The binder covered a largely hydrophobic surface of an Actinomycetes alpha/beta hydrolase, made up of an exposed strand edge and the helices on either side. Its first strand paired with that edge, its sheet faced the target's N-terminal helix, and its own helix lay along the opposite flank. All structures and outcomes here were computed, and none reflects a measured affinity.

Target sequence: MANAAADAVLDWYDSLPTPRSVGLLGFSQGGAMVLQMMRRRPGVFAYGVQLGGFVVNDTQPGDGALRSGRPPVFWGRGVHDGVIPAAAVRRTAMFSTQHLSITERVYPDLGHDVAGREVPDLAAFVTDQIARR

Starting binder: MFVALSVYLIPDDDLPSTSARIPLPDLPPPDEDDDEASRRDARIGRAVFERLRRLLGPRVSLISLEFVA

The two are predicted to dock like this:
Amino acid sequence: MANAAADAVLDWYDSLPTPRSVGLLGFSQGGAMVLQMMRRRPGVFAYGVQLGGFVVNDTQPGDGALRSGRPPVFWGRGVHDGVIPAAAVRRTAMFSTQHLSITERVYPDLGHDVAGREVPDLAAFVTDQIARR
Amino acid sequence: MFVALSVYLIPDDDLPSTSARIPLPDLPPPDEDDDEASRRDARIGRAVFERLRRLLGPRVSLISLEFVA
Repeated sequence: MANAAADAVLDWYDSLPTPRSVGLLGFSQGGAMVLQMMRRRPGVFAYGVQLGGFVVNDTQPGDGALRSGRPPVFWGRGVHDGVIPAAAVRRTAMFSTQHLSITERVYPDLGHDVAGREVPDLAAFVTDQIARR
Repeated sequence: MFVALSVYLIPDDDLPSTSARIPLPDLPPPDEDDDEASRRDARIGRAVFERLRRLLGPRVSLISLEFVA
């Protein structure tokens, strides 16, 4: 399921004019897709913003290369998010520490949503990644 | 299964905004509650991207995707 969806998006991405650099952004299952795409194409995406998402509980052939490259990723999540299970959060934290240059932000007053300070924080992250080009 | 995902590309070049719908073949029909949760998530993702565009100006192109059964 996750691999088929990621491959479909990557096939579509391959049909676009190639940008010099591109970042990904997604929320919830879209956040999981951000990570899955980066895992399936290590070195292709310059940064990721995954919000209220998770890493899929599988092994990808690209995980070794991803661990070497450690692309920057912003991970935003709410303390009161009842949709993403605690086990998935723990797995995502371990994966992110091992494979990414992770910027994790946890919002005390947020559920499964994107609101408040998360928006300017992720905007600052993206601005910084664009400026580093 | 109907999956409404939003994955946004943020190119550093001037690419025109675009959107695509990508079918996922051979999924069973989703129930109504799964559809509503997926649509809520997609709305949140799109709202975040639109807010990001307003904050960053023309450097952010919207490329949004939906997966449908």

The first mutant combined A20V and L65I, in the binder's second and third strands, and was predicted to strengthen binding. Both positions still lay against target W12, and position 65 also against target V9. Beta-branched side chains favor strands, so the pair may have steadied the sheet. Both changes were kept.

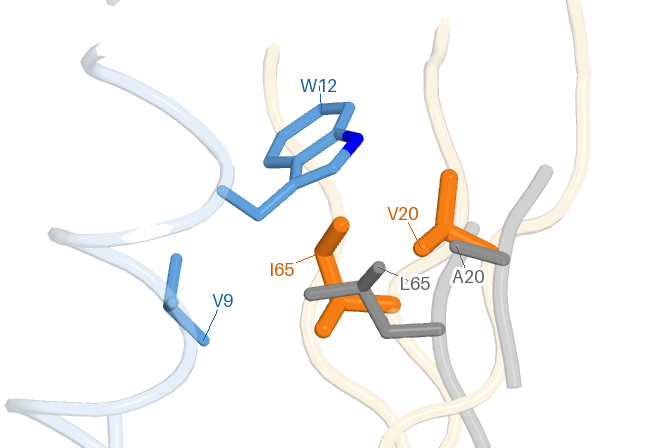
A20V and L65I beside target V9 and W12, with old side chains gray, new ones orange and target residues blue. In every panel, a dashed line is a polar contact in that particular model; the text counts only contacts that most of the models share.

I44R with L52W, both in the binder's helix, was predicted to weaken binding severely relative to the best design so far. Binder I44 had rested against target F27, D113 and V114, and L52 against target L122 and A123. The mutant could not be placed reliably, so a buried charge or excess bulk is only a possible cause.

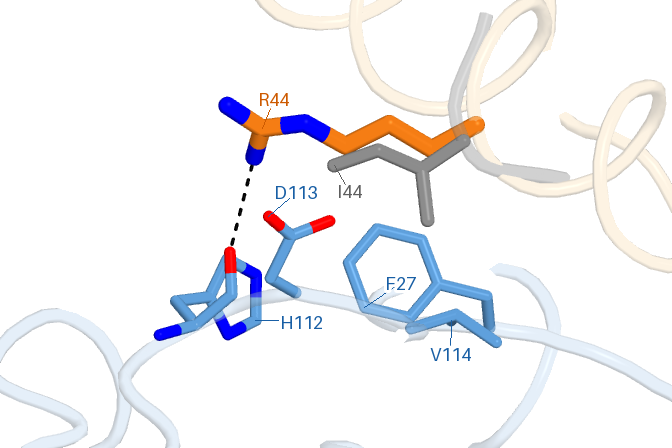
I44R with target F27, H112, D113 and V114.

For D41M plus I44Y, the predicted effect was strongly negative. Binder D41 had touched target F27 and hydrogen-bonded to target S28, a bond methionine is ill suited to make, while tyrosine may have crowded the space around position 44. No dependable binding arrangement emerged to confirm either idea.

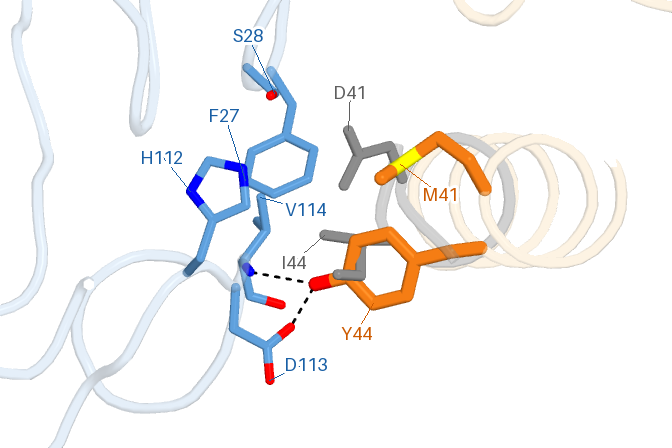
D41M and I44Y near target F27, S28, H112 and D113.

The I44Q and R51D mutant was predicted to diminish binding. Binder Q44 traded its packing against target V114 for a hydrogen bond to that residue's backbone, and D51 still touched target V119. Binder R40 lost its salt bridge to target D113, suggesting that the new polar contact did not repay what was given up.

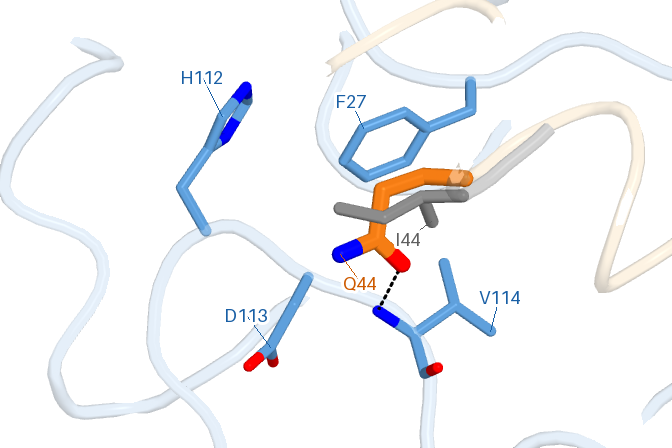
I44Q alongside target F27, D113 and V114.

Together, L5F, R51W and L55M left predicted binding about the same. Binder F5 added target A5 to its contacts with Q29 and M33, W51 reached target A123 as well as V119, and M55 stayed on A123. Binder L56 lost target V126. The larger side chains appeared to fit without net benefit and were not kept.

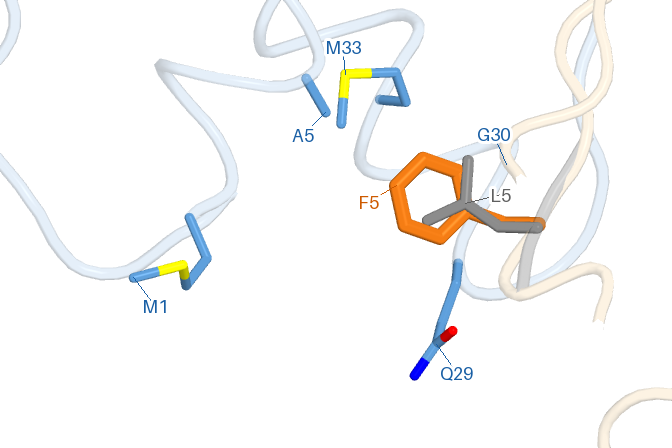
L5F among target A5, Q29 and M33.

V7R, P11Y and R40Y had a negative predicted effect. Binder position 7 left the hydrophobic target residues M33 and M37 for Q29 and G30, while Y11 settled against target V22. Binder Y40 retained a hydrogen bond to the backbone of target H112 but lost the salt bridge to D113. Either loss could have contributed.

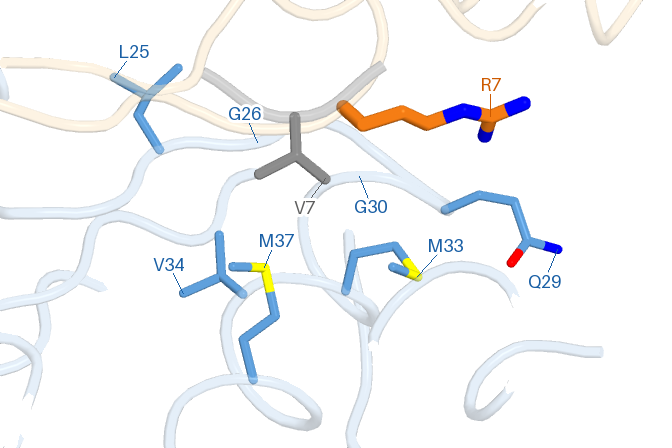
V7R with target Q29, G30, M33 and M37.

With Y8Q and R51H, predicted binding was essentially unchanged. The binder shifted, and position 8 switched its backbone pairing from target L25 to G23 and gained a hydrogen bond to target Y47. Binder H51 stayed on target V119, while V7 lost target M33 and M37. Gains and losses may have balanced, and neither change was retained.

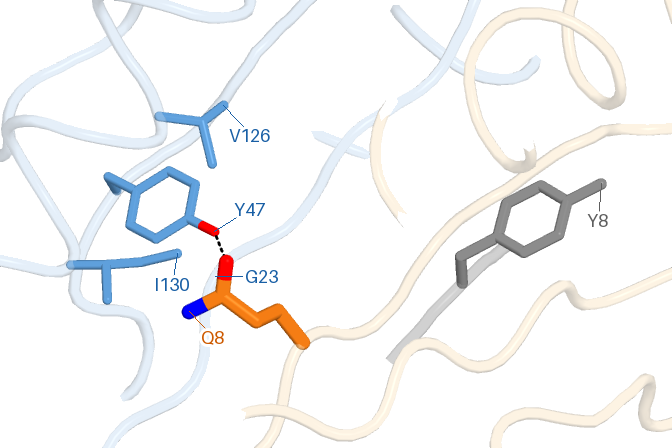
Y8Q near target G23, Y47 and I130, with the old binder overlaid on the new pose.

F67L alone was predicted to boost binding. In the binder's third strand, phenylalanine had touched target A5 and V9, whereas leucine touched only V9. A smaller aliphatic side chain may sit more comfortably against this helix, though the contacts do not explain the gain. The change was carried forward.

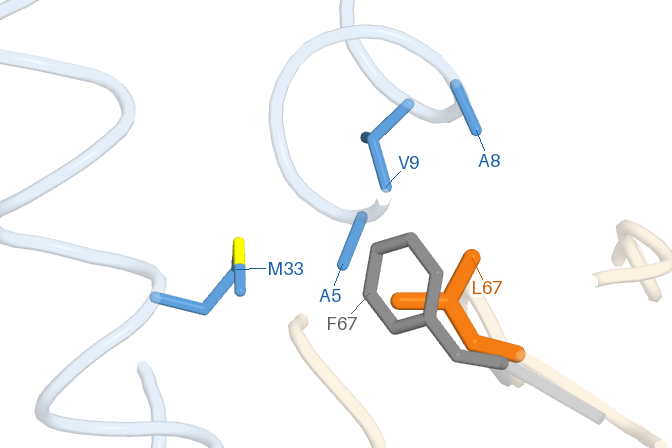
F67L facing target A5, A8 and V9.

Shortening two binder isoleucines, through I44V and I63V, was predicted to weaken binding. V44 still met target F27, D113 and V114, and V63 still met target W12. Since the partners were unchanged, looser filling of one or both sites is a plausible reason.

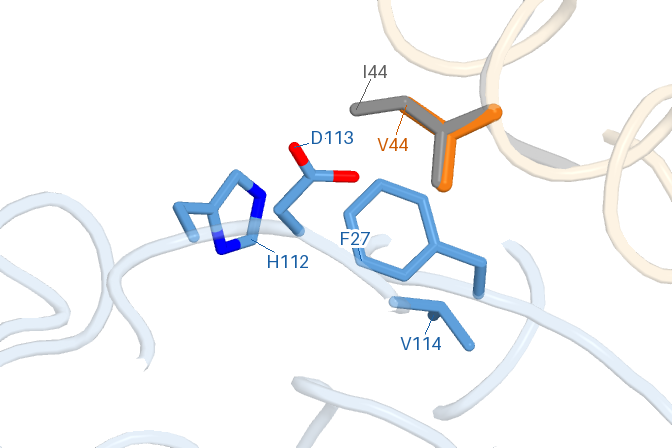
I44V beside target F27, D113 and V114.

The predicted effect of P11F with P28F was positive. Binder P11 had only grazed target S21 and V22, but F11 nestled against target L16, P19 and V22. Binder F28 brushed target A5, where proline had had no stable partner. Covering the hydrophobic patch may have outweighed the loss of binder D12's backbone bond to target S21, although neither change was tested alone. Both joined the best design so far.

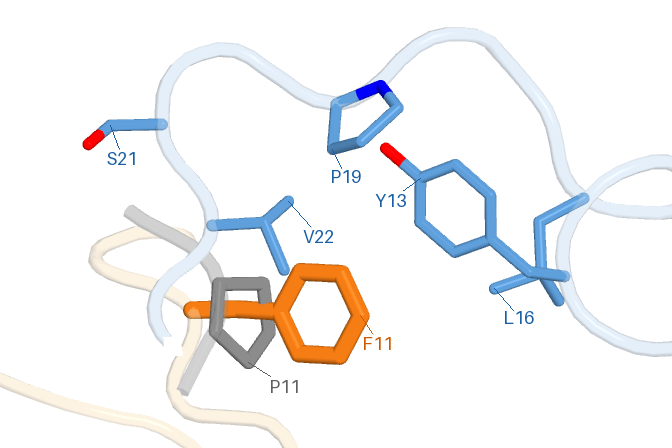
P11F with target L16, P19, S21 and V22.

Y8A, L24V and P29E were together predicted to strengthen binding. Binder A8 preserved both backbone pairing and packing with target L25, so the tyrosine ring seemed dispensable. Binder V24 drew back from target A8, position 29 remained without a lasting contact, and binder I10 and F49 gained contact with target L25. Removing the ring may have let these neighbors close in, but the credit cannot be divided. All three changes were kept.

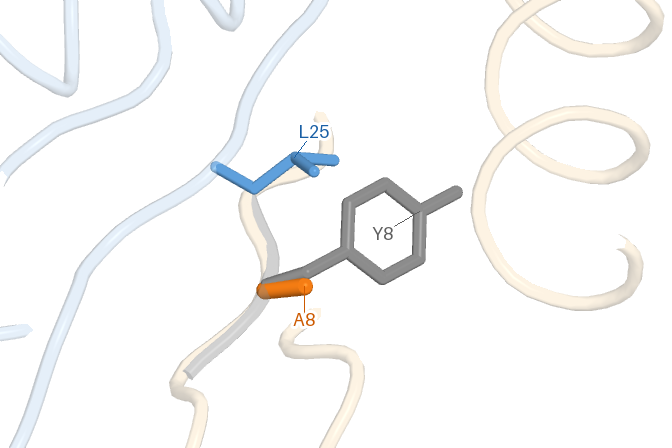
Y8A next to target L25.

A mutant carrying D13N, L15Y and L27P was predicted to diminish binding. Binder N13 gave up the salt bridge to target R20, and P27 lost leucine's contact with target A4. Binder Y15 reached target L16 and P17 and hydrogen-bonded to the latter's backbone, apparently without making up for those losses.

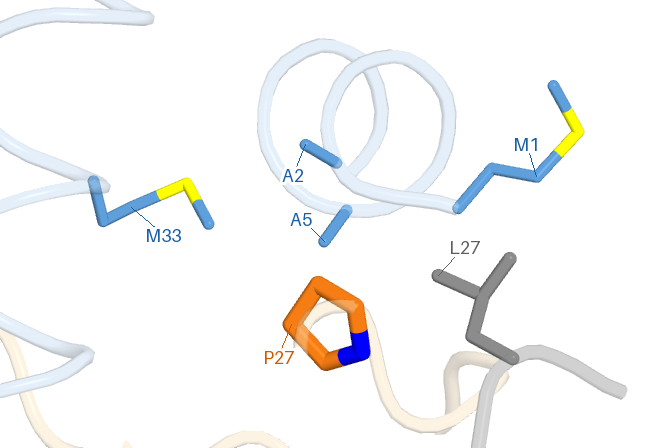
L27P near target M1, A2 and A5, with the old binder superimposed on the new pose.

On its own, L15Y had a neutral predicted effect. Tyrosine again bonded to the backbone of target P17, whereas leucine had had no consistent partner. A loop hydrogen bond competing with water may be worth little. The change was not kept, but the result pointed to D13N, L27P or both as the previous mutant's liability.

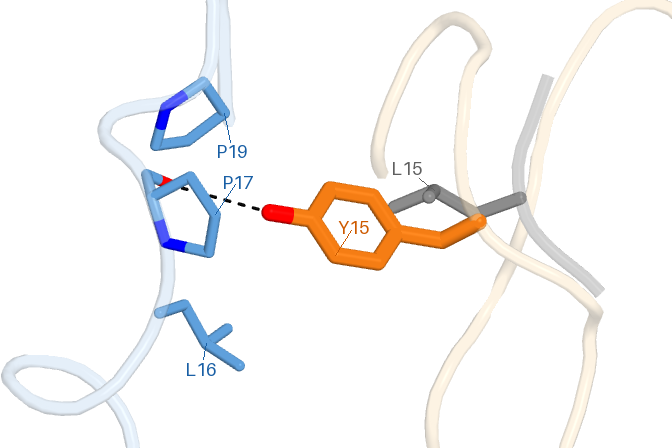
L15Y beside target L16, P17 and P19.

Combining F11Y, I44Q and L55F was predicted to weaken binding greatly. Binder Y11 held on to target P19 and V22, and F55 extended from target A123 to V119 and P120. Binder Q44 hydrogen-bonded to target H112 and D113 but left V114, while binder R40 lost its own bonds to H112 and D113. Both mutants containing I44Q lost that salt bridge, suggesting that glutamine disturbed the polar network.

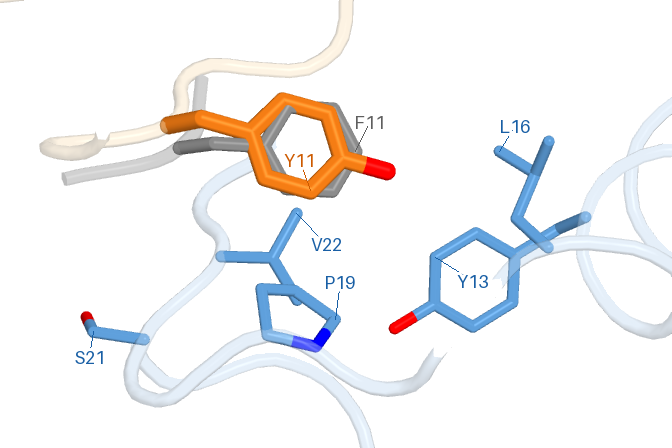
F11Y among target L16, P19 and V22.

D12G with L15Y made little difference to predicted binding. Binder D12 had leaned on target I130, whereas glycine only skimmed target S21, and Y15 repeated its bond to target P17. The aspartate appeared dispensable in this setting, but neither change was adopted.

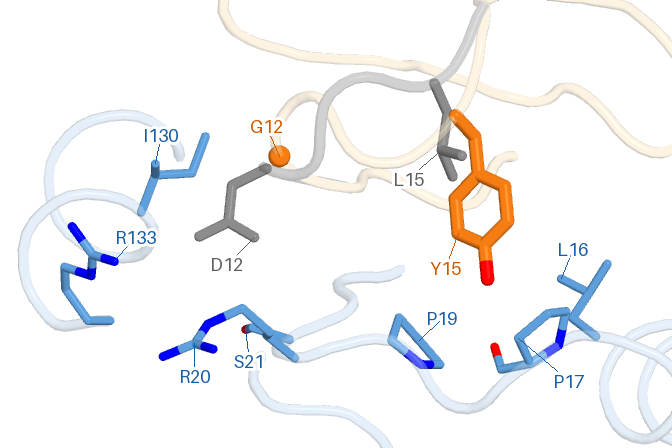
D12G and L15Y with target P17, S21 and I130.

When D12G was paired with L27P, the predicted effect was strongly negative. The two binder positions lost target I130 and A4 respectively, and binder V7, A8 and V60 also shed packing contacts. Proline may have distorted its loop, perhaps a costlier defect when glycine loosened another.

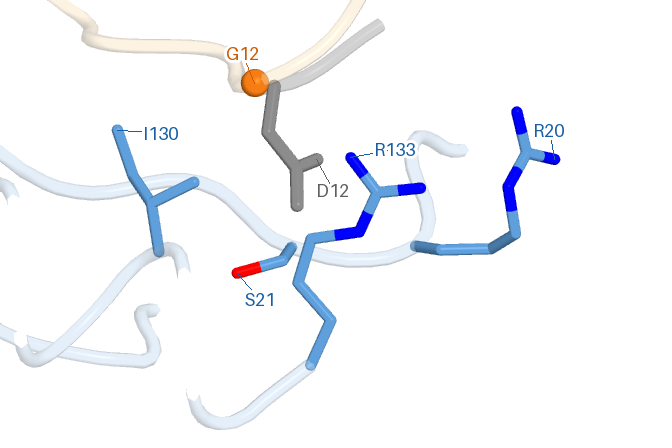
D12G near target R20, S21, I130 and R133.

D12G plus D33P was predicted to diminish binding sharply. Binder G12 made only glancing contact with target S21 and I130, and position 33 had no stable target partner before or after. Binder F11 lost target P19, and L27 moved from target A4 to M1. These shifts do not readily explain so large an effect, which may have arisen from altered loop shape.

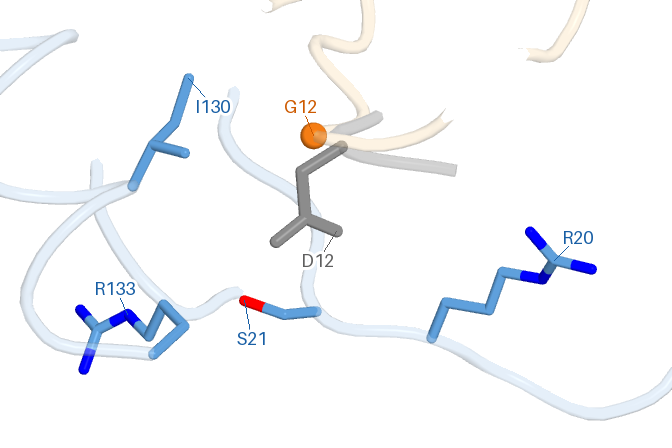
D12G shown with target S21 and I130.

V7F with D13E was predicted to weaken binding. Binder F7 kept target V9, M33 and M37 and added G30. Binder E13, despite its unchanged charge, exchanged the salt bridge with target R20 for a bond to its backbone and contact with target P19. Binder L27 and F28 also came away from the target's N-terminus. Crowding by the ring or the lost ion pair could have been responsible.

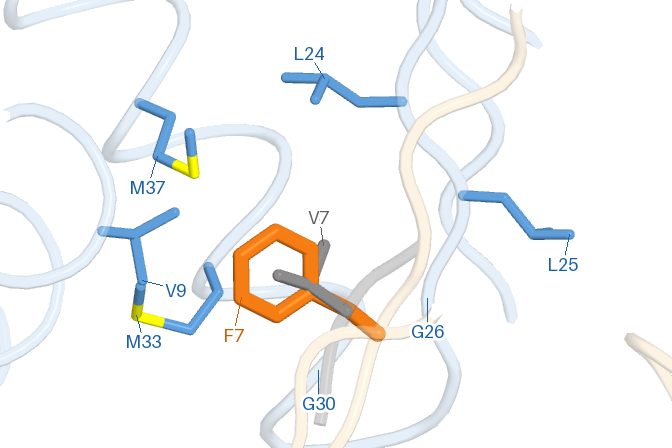
V7F among target V9, G30, M33 and M37.

The best design overall carried Y8A, P11F, A20V, L24V, P28F, P29E, L65I and F67L. Its interface was modelled with confidence, and it was predicted to bind far more strongly than the starting binder.

Final sequence: MFVALSVALIFDDDLPSTSVRIPVPDLFEPDEDDDEASRRDARIGRAVFERLRRLLGPRVSLISIELVA

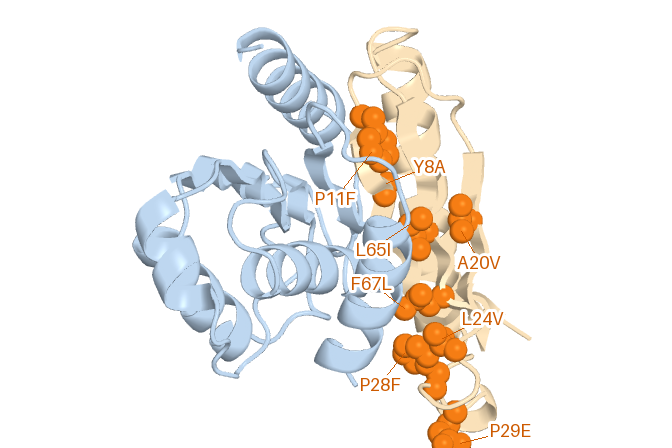
The whole final complex, with the target pale blue, the binder pale orange and side chains that differ from the start as orange spheres.

Overall, the predictions favored a binder strand paired through the backbone at positions 8 and 10 with target L25 and G23, surrounded by hydrophobic side chains. Along that strand they favored valine at 7 against target M33 and M37, alanine at 8, and phenylalanine at 11 against target P19 and V22. Aliphatic residues at binder positions 20, 22, 63, 65 and 67 covered target V9 and W12. In the binder's helix, the favored arrangement placed I44 against target F27 and V114, with D41 bonded to target S28 and H112, and R40 to target D113. Binder D13 supplied a salt bridge to target R20.

The predictions disfavored every mutant that replaced binder V7, D13 or I44, or put proline at 27 or 33, although each of these changes came with others. Extra bulk at binder positions 5, 15, 51 and 55 brought no predicted benefit, even when it added contacts.